Student: Which surface of the target, a phosphopantetheine-binding protein, does this nanobody cover?

The target sequence is: MNEQAFANELAKLLEVTVDQLHVDAALGHFDNWDSLTQISVLALVRDQYQRTLSNDVFDKIATYGELLASINEAGSEGKRK

The starting nanobody is: QVQLQESGGGLVQAGGSLRLSCTYSGQTLNILAVGWFRQAPGKERETVATIAISDGITQYADAVKGRFTISRDNAKDTVYLEMNSLKPEDTAVYYCASVTLTPGGSFKRNWGQGTQVTVSS

Backbone model:
């Protein structure tokens, strides 16, 4: 998937700059990291990257890098790279 | 621009029920998700319930689980919040908010003006 495009869109959803989304960035520290953003991310990932994350993924991850890894893992289950 | 209009607020006795509506207009074809938020006097705004428009997946705050139901009617461009077993602590201004895809491929959060819900004991 295109990680740069995803970072740009997530930054807009969070109302932050894309450079705040470094791999160690704690998502829960952003004011807009709420359930509306989270459900929007699930829908975005499903619609644009054809990957389905489980609804509890946000209970398992804390950082931007972990979110990216979860998205990439969901793709490898259904398709070979 | 997307415009959001809340309705259905009012005064209700504890234990009662109320249904809020959030009707959206403008460039509505690209709405990704809608949520209900509330803010009581002196408190920060908090999420109540959210729904993904295309597939209907929902999330609820713990304080409202089992009492509130969020639903959508895509034919009417409307999202509902059915509130049952209301408590005085549910008293707040309720806002709907949406995440939309703008022309040019950006996401934007939009807010309604709010509707007052008052629950008396």
């Amino acid at each position: 998937m295109n990680e740069q495009a995803f970072a740009n869109e997530l930054a807009k959803l969070l109302e932050v700059t894309v450079d705040q989304l470094h791999v160690d960035a704690a998502l829960g520290h952003f004011d807009n990291w709420d359930s509306l953003t989270q459900i929007s991310v699930l829908a975005l990932v499903r619609d644009q990257y054809q990957r389905t994350l489980s609804n509890d993924v946000f209970d398992k991850i804390a950082t931007y890098g972990e979110l990216l890894a979860s998205i990439n893992e969901a793709g490898s289950e259904g398709k070979r790279k | 621009q997307v415009q959001l209009q809340e309705s259905g607020g009012g005064l209700v006795q504890a234990g009662g029920s109320l249904r809020l509506s959030c009707t959206y207009s403008g460039q509505t074809l690209n709405i990704l998700a809608v949520g209900w938020f509330r803010q009581a006097p002196g408190k920060e705004r908090e999420t109540v319930a959210t729904i993904a428009i295309s597939d209907g997946i929902t999330q609820y705050a713990d304080a409202v689980k089992g009492r509130f139901t969020i639903s959508r009617d895509n034919a009417k461009d409307t999202v509902y919040l059915e509130m049952n077993s209301l408590k005085p602590e549910d008293t707040a201004v309720y806002y709907c908010a949406s995440v939309t895809l703008t022309p040019g491929g950006s996401f934007k959060r939009n807010w309604g003006q709010g509707t007052q819900v008052t629950v008396s004991s």

Tutor: A mostly helical face, where the target's Leu13, Leu36, Ile39, Ala43 and Leu44 lie among polar residues such as Glu9, Lys12, Asp34 and Arg46. Numbering is sequential along each chain, without an antibody scheme. Every structure here, and every gain, loss or tie, is computed rather than measured.

Student: What does the replacement T58S do in the binder's CDR2?

Tutor: It ranks about the same and is not kept. Thr58 only grazes the target's Ile39, and serine grazes Ile39 and Asn55, so the missing methyl group seems to matter little.

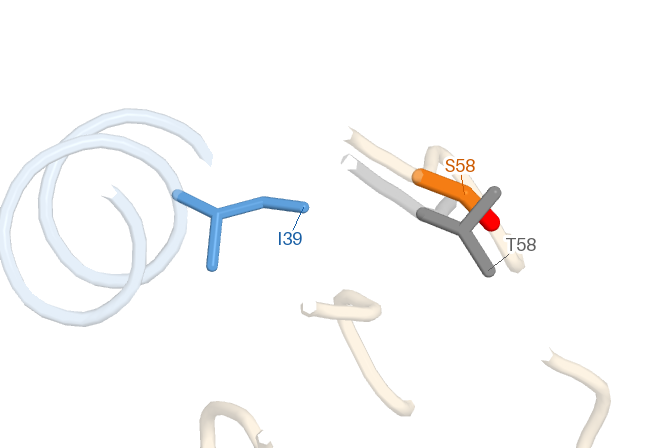
T58S beside the target's Ile39, with the old side chain gray, the new one orange and target residues blue. Dashes in these pictures mark polar contacts in a single prediction; the text goes by what most predictions agree on, which may be fewer bonds.

Student: And Q59R, next door?

Tutor: The ranking hardly moves, so the starting design stays. Gln59 brushes the target, while the longer arginine hydrogen-bonds to the target's Ser35, Gln38 and Asn55 backbone and rests on Ile39. These extra contacts bring no clear gain.

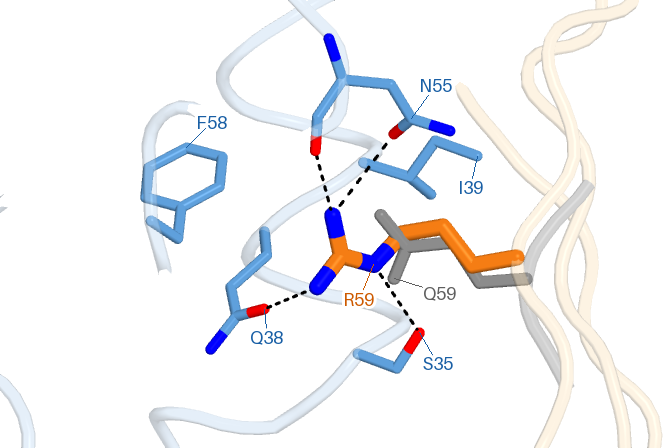
Q59R with the target's Ser35, Gln38, Ile39 and Asn55.

Student: What about A52S in CDR2, with A97M, V99M and F107T in CDR3?

Tutor: That variant ranks worse and has no reliable pose. Originally, binder Ala52 lies on the target's Ile39, Ala97 skims Leu36, Val99 meets Leu13, Leu36 and Ser40, and Phe107 covers Glu9, Leu13 and Leu44. Disturbing so much nonpolar packing may be the cost.

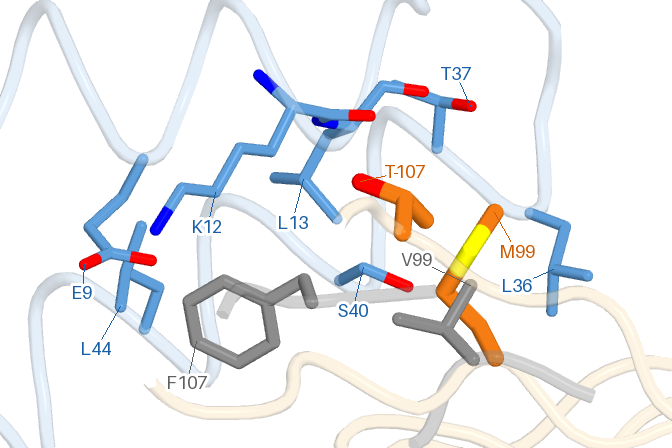
F107T and V99M near the target's Glu9, Leu13, Leu36 and Leu44.

Student: Suppose we combine V34I in CDR1 with A52V, S106P and R109V?

Tutor: It ranks worse, and its placement is uncertain. Binder Val34 only brushes the target, but valine at 109 cannot reproduce arginine's salt bridge to the target's Asp34, and proline lacks the hydroxyl of Ser106, which contacts the target's Lys12. No single replacement can be blamed.

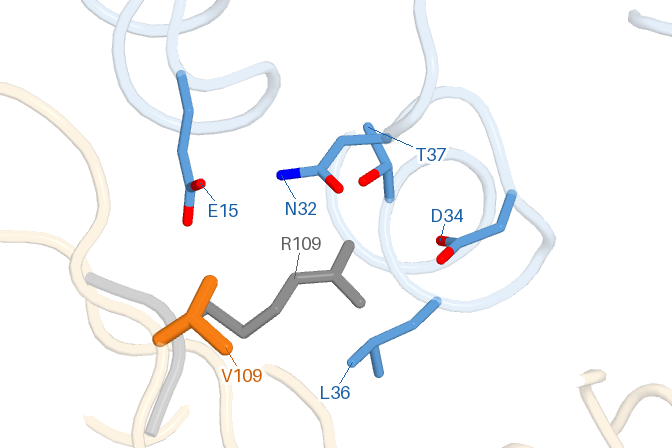
R109V, laid onto the earlier design's pose, near the target's Asp34, Leu36 and Thr37.

Student: How does R109Y fare alone?

Tutor: Worse than the starting design. Like arginine, tyrosine lies against the target's Leu36 and hydrogen-bonds to Thr37, but it has no charge to pair with Asp34. That suggests the salt bridge matters, although contacts elsewhere shift too.

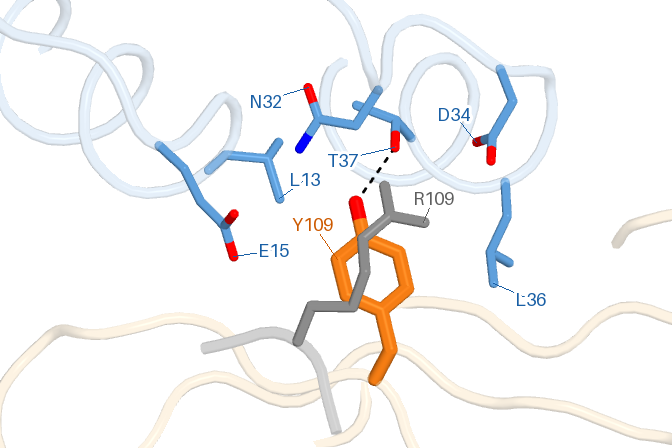
R109Y with the target's Asp34, Leu36 and Thr37.

Student: What happens with I57T in CDR2?

Tutor: It is effectively a tie, and Ile57 stays. Isoleucine lightly touches the target's Ile39 and Asn55, while threonine settles against Ile39 without apparent benefit.

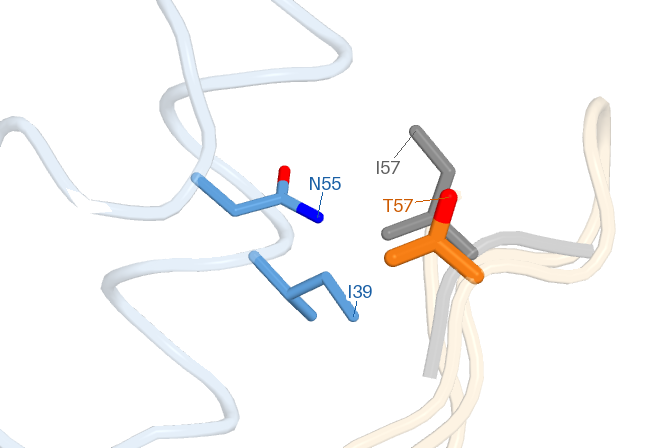
I57T beside the target's Ile39 and Asn55.

Student: And G35F, D55Y, F107R and R109F together?

Tutor: This ranks far worse, with no trustworthy pose. It removes the charges pairing binder Asp55 with the target's Arg46 and binder Arg109 with Asp34. It also puts a charge where Phe107 covered the target's leucines, and a ring where CDR1's Gly35 sat near Leu36. Any of these could contribute.

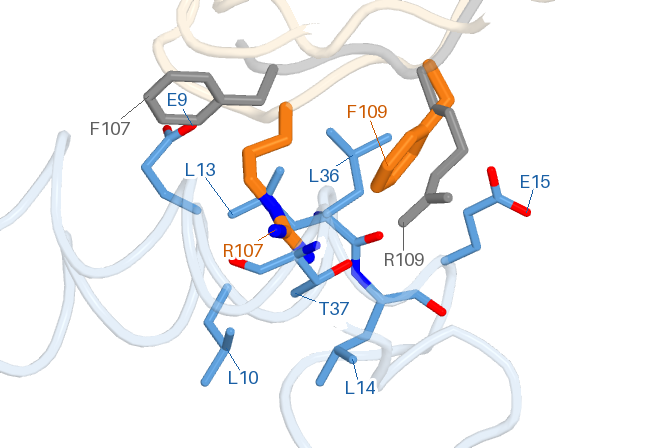
F107R and R109F, laid onto the earlier design's pose, near the target's Glu9, Leu13 and Leu36.

Student: What if only CDR1 changes, with A33I and G35M?

Tutor: The variant ranks far worse, and the prediction cannot place it confidently. Binder Ala33 sits just within reach of the target's Leu36, Ile39 and Ser40, and Gly35 of Leu36. There may be too little room for larger side chains.

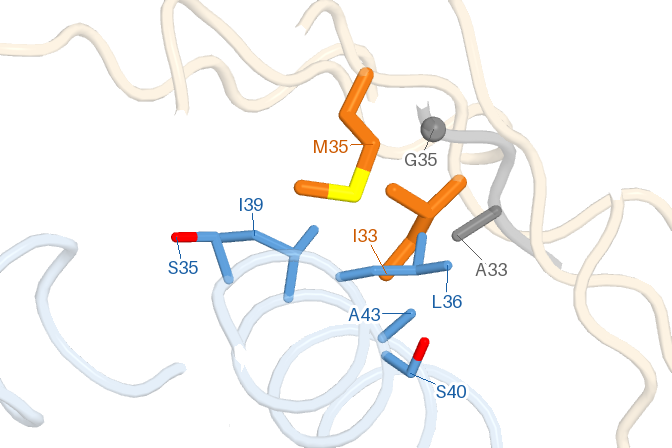
A33I and G35M near the target's Leu36, Ile39 and Ser40.

Student: How about I57H paired with R109Y?

Tutor: The pair ranks worse. Histidine leans on the target's Asn55, which isoleucine only grazed. Tyrosine meets the target's Leu13 and Leu36 but lacks arginine's bonds to Asp34 and Thr37, a likely contributor given its result alone.

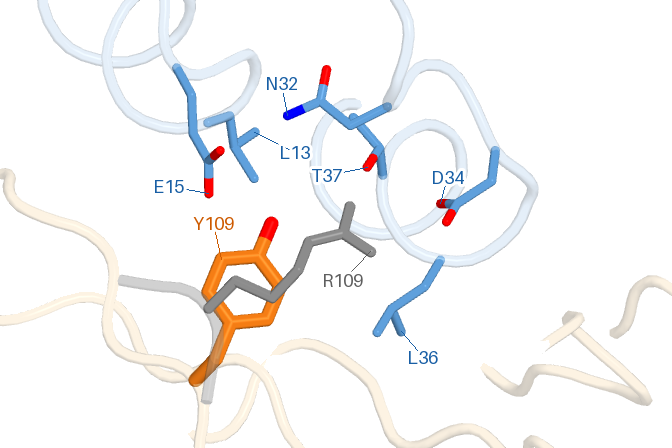
R109Y with the target's Leu13, Asp34, Leu36 and Thr37.

Student: And R109P by itself?

Tutor: Far worse, with no dependable pose. Proline offers neither charge for the target's Asp34 nor a hydrogen-bond donor for Thr37, and its ring may also distort the binder's backbone.

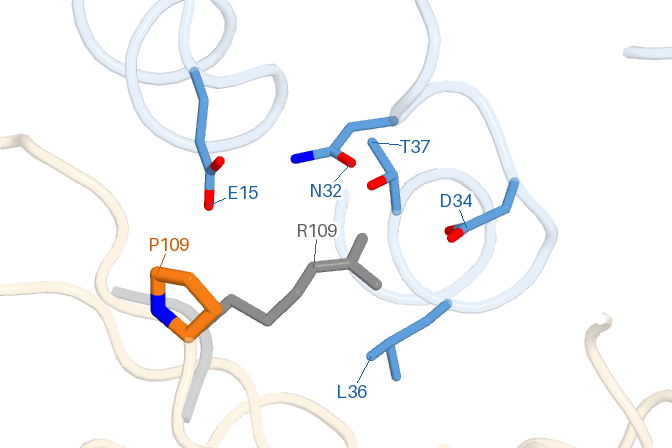
R109P, laid onto the earlier design's pose, near the target's Asp34, Leu36 and Thr37.

Student: What comes of T50K in CDR2 with S106I?

Tutor: They rank far worse, leaving the pose unresolved. Binder Thr50 fits against the target's Ser35 and Leu36, hydrogen-bonding to Ser35, and a long, charged lysine may be hard to bury there. Isoleucine also removes the hydroxyl beside the target's Lys12, so the cause is ambiguous.

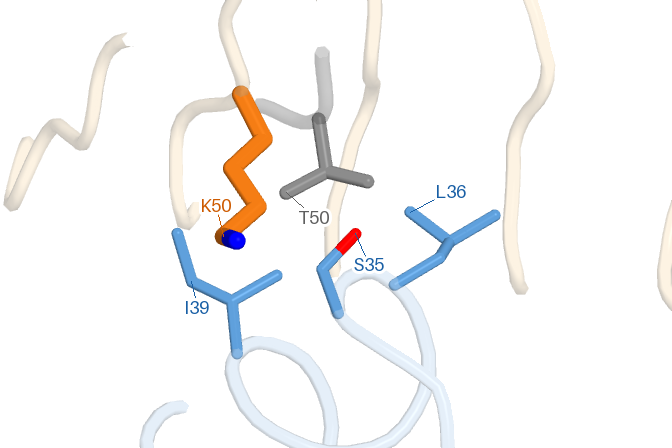
T50K near the target's Ser35, Leu36 and Ile39.

Student: What about L32Q in CDR1 and G105Y in CDR3?

Tutor: This variant ranks worse. Binder Leu32 rests on the target's Ala43, whereas polar glutamine only skims Ala43, Leu44 and Asp47. Position 105 barely reaches the target's Glu9 either way, so lost nonpolar packing is a plausible explanation.

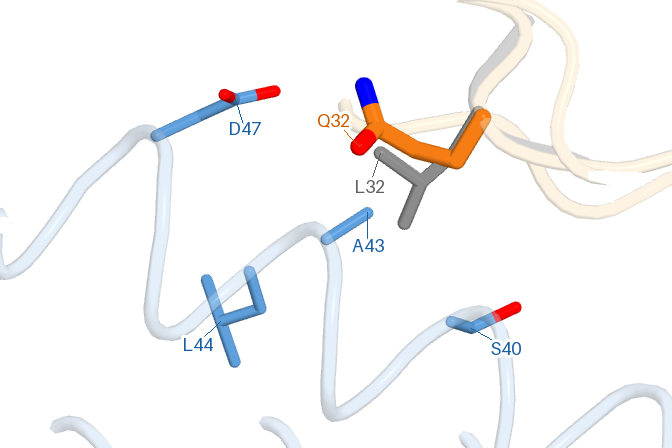
L32Q with the target's Ala43, Leu44 and Asp47.

Student: Suppose we make A33S, T50V, A52I and Q59R?

Tutor: It ranks better and becomes the best design so far. Ser33 hydrogen-bonds to the target's Ser40, which alanine only brushed. Val50 gives up threonine's hydrogen bond but adds the target's Ile39 to its packing on Ser35 and Leu36, and Ile52 extends from Ile39 to Ala43. Arg59 lies against the target's Asn55 and pairs with its Asp59. Fuller nonpolar coverage may help, but only Q59R has a result alone, and that is a tie.

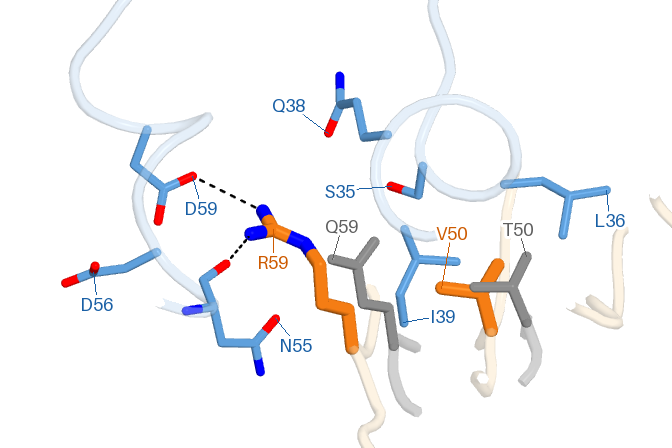
Q59R and T50V with the target's Ser35, Leu36, Ile39, Asn55 and Asp59.

Student: From there, what do S33P, I52M, D55E and I57R do?

Tutor: They rank far worse. Proline touches the target's Leu36 and Ile39 but loses the hydrogen bond to Ser40, and methionine keeps Ile39 but loses Ala43. Glutamate preserves the salt bridge to the target's Arg46, and Arg57 gains a hydrogen bond to Asn55. The losses, including binder Ser54's bond to Arg46, may outweigh that gain.

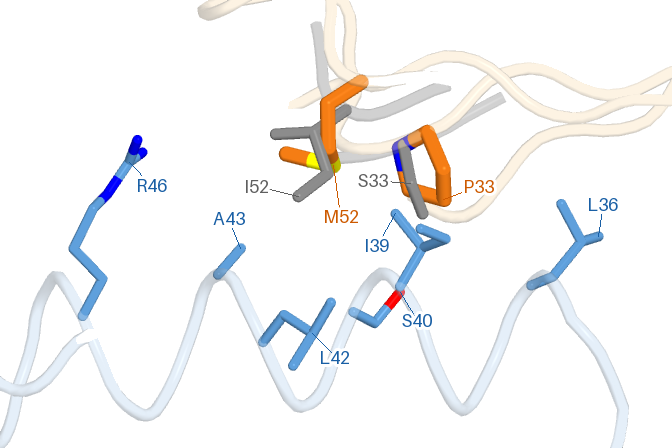
I52M and S33P near the target's Leu36, Ile39, Ser40 and Ala43.

Student: And L101R with F107L, both in CDR3?

Tutor: The pair ranks better, and both are carried forward. Leu101 hardly reached the target's Gln48, but arginine lies against it and forms a salt bridge with Glu9. Leu107 keeps phenylalanine's contacts with the target's Glu9 and Leu13, though not Leu44, and binder Arg59 loses its salt bridge. The new charge pair may explain the gain, but neither replacement is isolated.

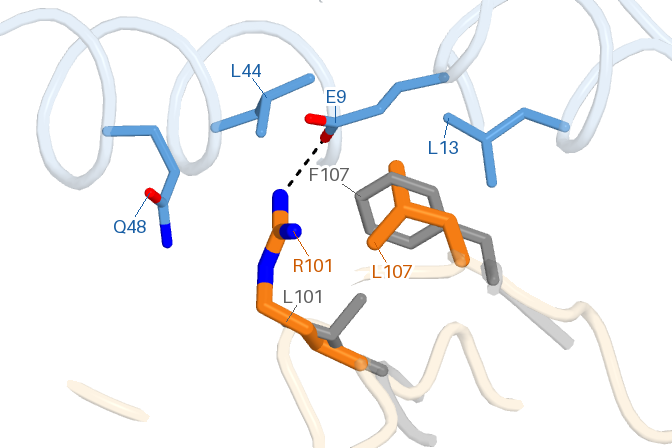
F107L and L101R with the target's Glu9, Leu13, Leu44 and Gln48.

Student: What does I57Y do?

Tutor: It ranks better, giving a new best design so far. Isoleucine only grazed the target's Ile39, Arg46 and Asn55, while tyrosine packs against both Ile39 and Asn55. Its broad ring probably spans that stretch more fully. Elsewhere, binder Arg101 gains a hydrogen bond to the target's Gln48.

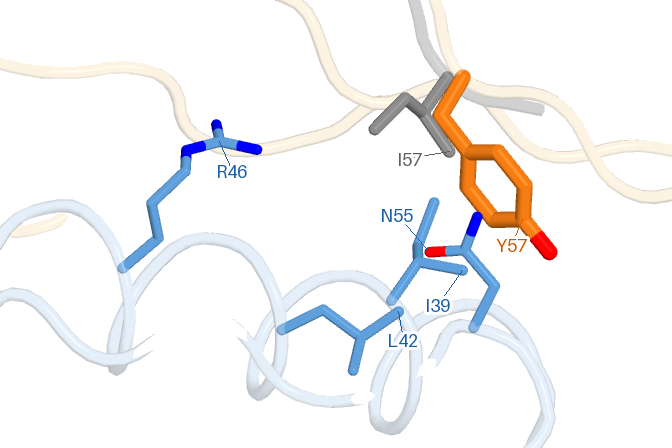
I57Y among the target's Ile39, Leu42, Arg46 and Asn55.

Student: How do S54D, Y57E, G105R and L107P fare?

Tutor: Worse than the best design so far. Binder Asp54 turns a hydrogen bond with the target's Arg46 into a salt bridge, but sits near the like-charged Asp47. Glu57 hydrogen-bonds to the target's Asn55 while giving up tyrosine's packing. Pro107 keeps the target's Leu13 and trades Glu9 for Lys12, and Arg105 merely brushes Glu9. Repulsion and lost packing could both contribute.

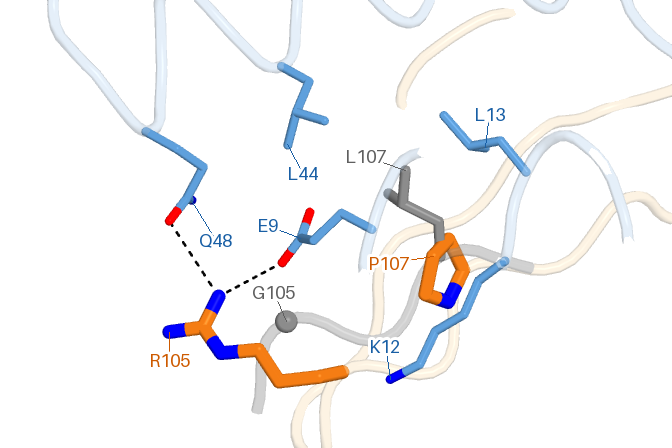
L107P and G105R near the target's Glu9, Lys12 and Leu13.

Student: What about N30S in CDR1?

Tutor: The ranking is essentially unchanged, and Asn30 stays. Neither side chain makes lasting contact with the target.

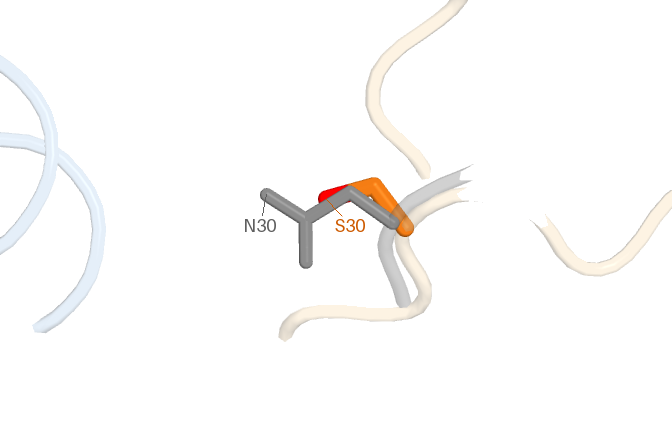
N30S, with no target residue close enough to be drawn.

Student: And Y57W, R101N, G105M and S106G?

Tutor: That variant ranks worse. Tryptophan covers the target's Ile39 and Asn55 as tyrosine does, Met105 gains a backbone hydrogen bond to Lys12, and position 106 remains marginal. The shorter, neutral Asn101 loses arginine's bonds to the target's Glu9 and Gln48. That is a likely cause, though it is not isolated.

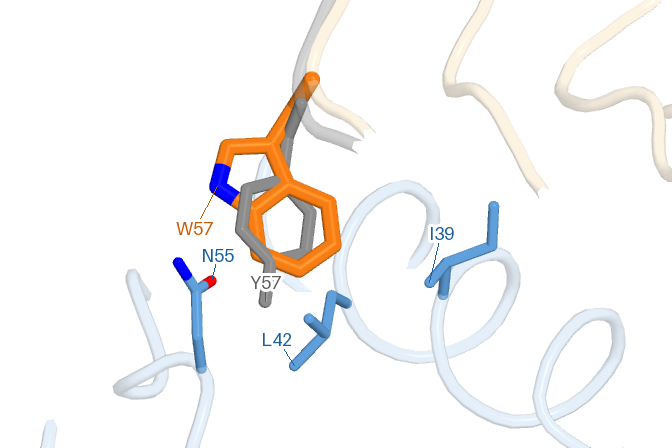
Y57W beside the target's Ile39, Leu42 and Asn55.

Student: Which design is best overall?

Tutor: The one carrying A33S, T50V, A52I, I57Y, Q59R, L101R and F107L. It ranks far better than the start and has a confidently predicted interface.

Its sequence is: QVQLQESGGGLVQAGGSLRLSCTYSGQTLNILSVGWFRQAPGKERETVAVIIISDGYTRYADAVKGRFTISRDNAKDTVYLEMNSLKPEDTAVYYCASVTRTPGGSLKRNWGQGTQVTVSS

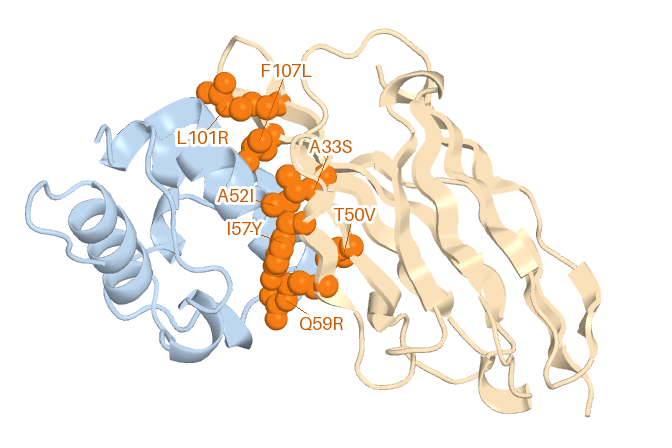
The whole final complex, with the target pale blue, the binder pale orange and side chains that differ from the start as orange spheres.

Student: So what does this target want from a binder?

Tutor: The predictions favor a closely fitted nonpolar center. Binder Val50, Ile52 and Tyr57 gather around the target's Ile39, Leu32 covers Ala43 and Leu44, and Phe37, Val99 and Leu107 cover the patch formed by Leu13 and Leu36. At binder position 33, a small serine supplies a hydrogen bond to the target's Ser40.

Around that center, they favor complementary charges: binder Arg109 for the target's Asp34, Arg101 for Glu9, and Asp55 for Arg46. Single replacements give the clearest support for arginine at 109 and tyrosine at 57, while the other preferences come from combined changes or modelled contacts.

They disfavor losing either CDR3 arginine and, less certainly, bulk at binder positions 33 and 35, charge at 50 or 107, a polar residue at 32, and an acid near the target's Asp47. Added hydrogen bonds alone do not ensure a better rank.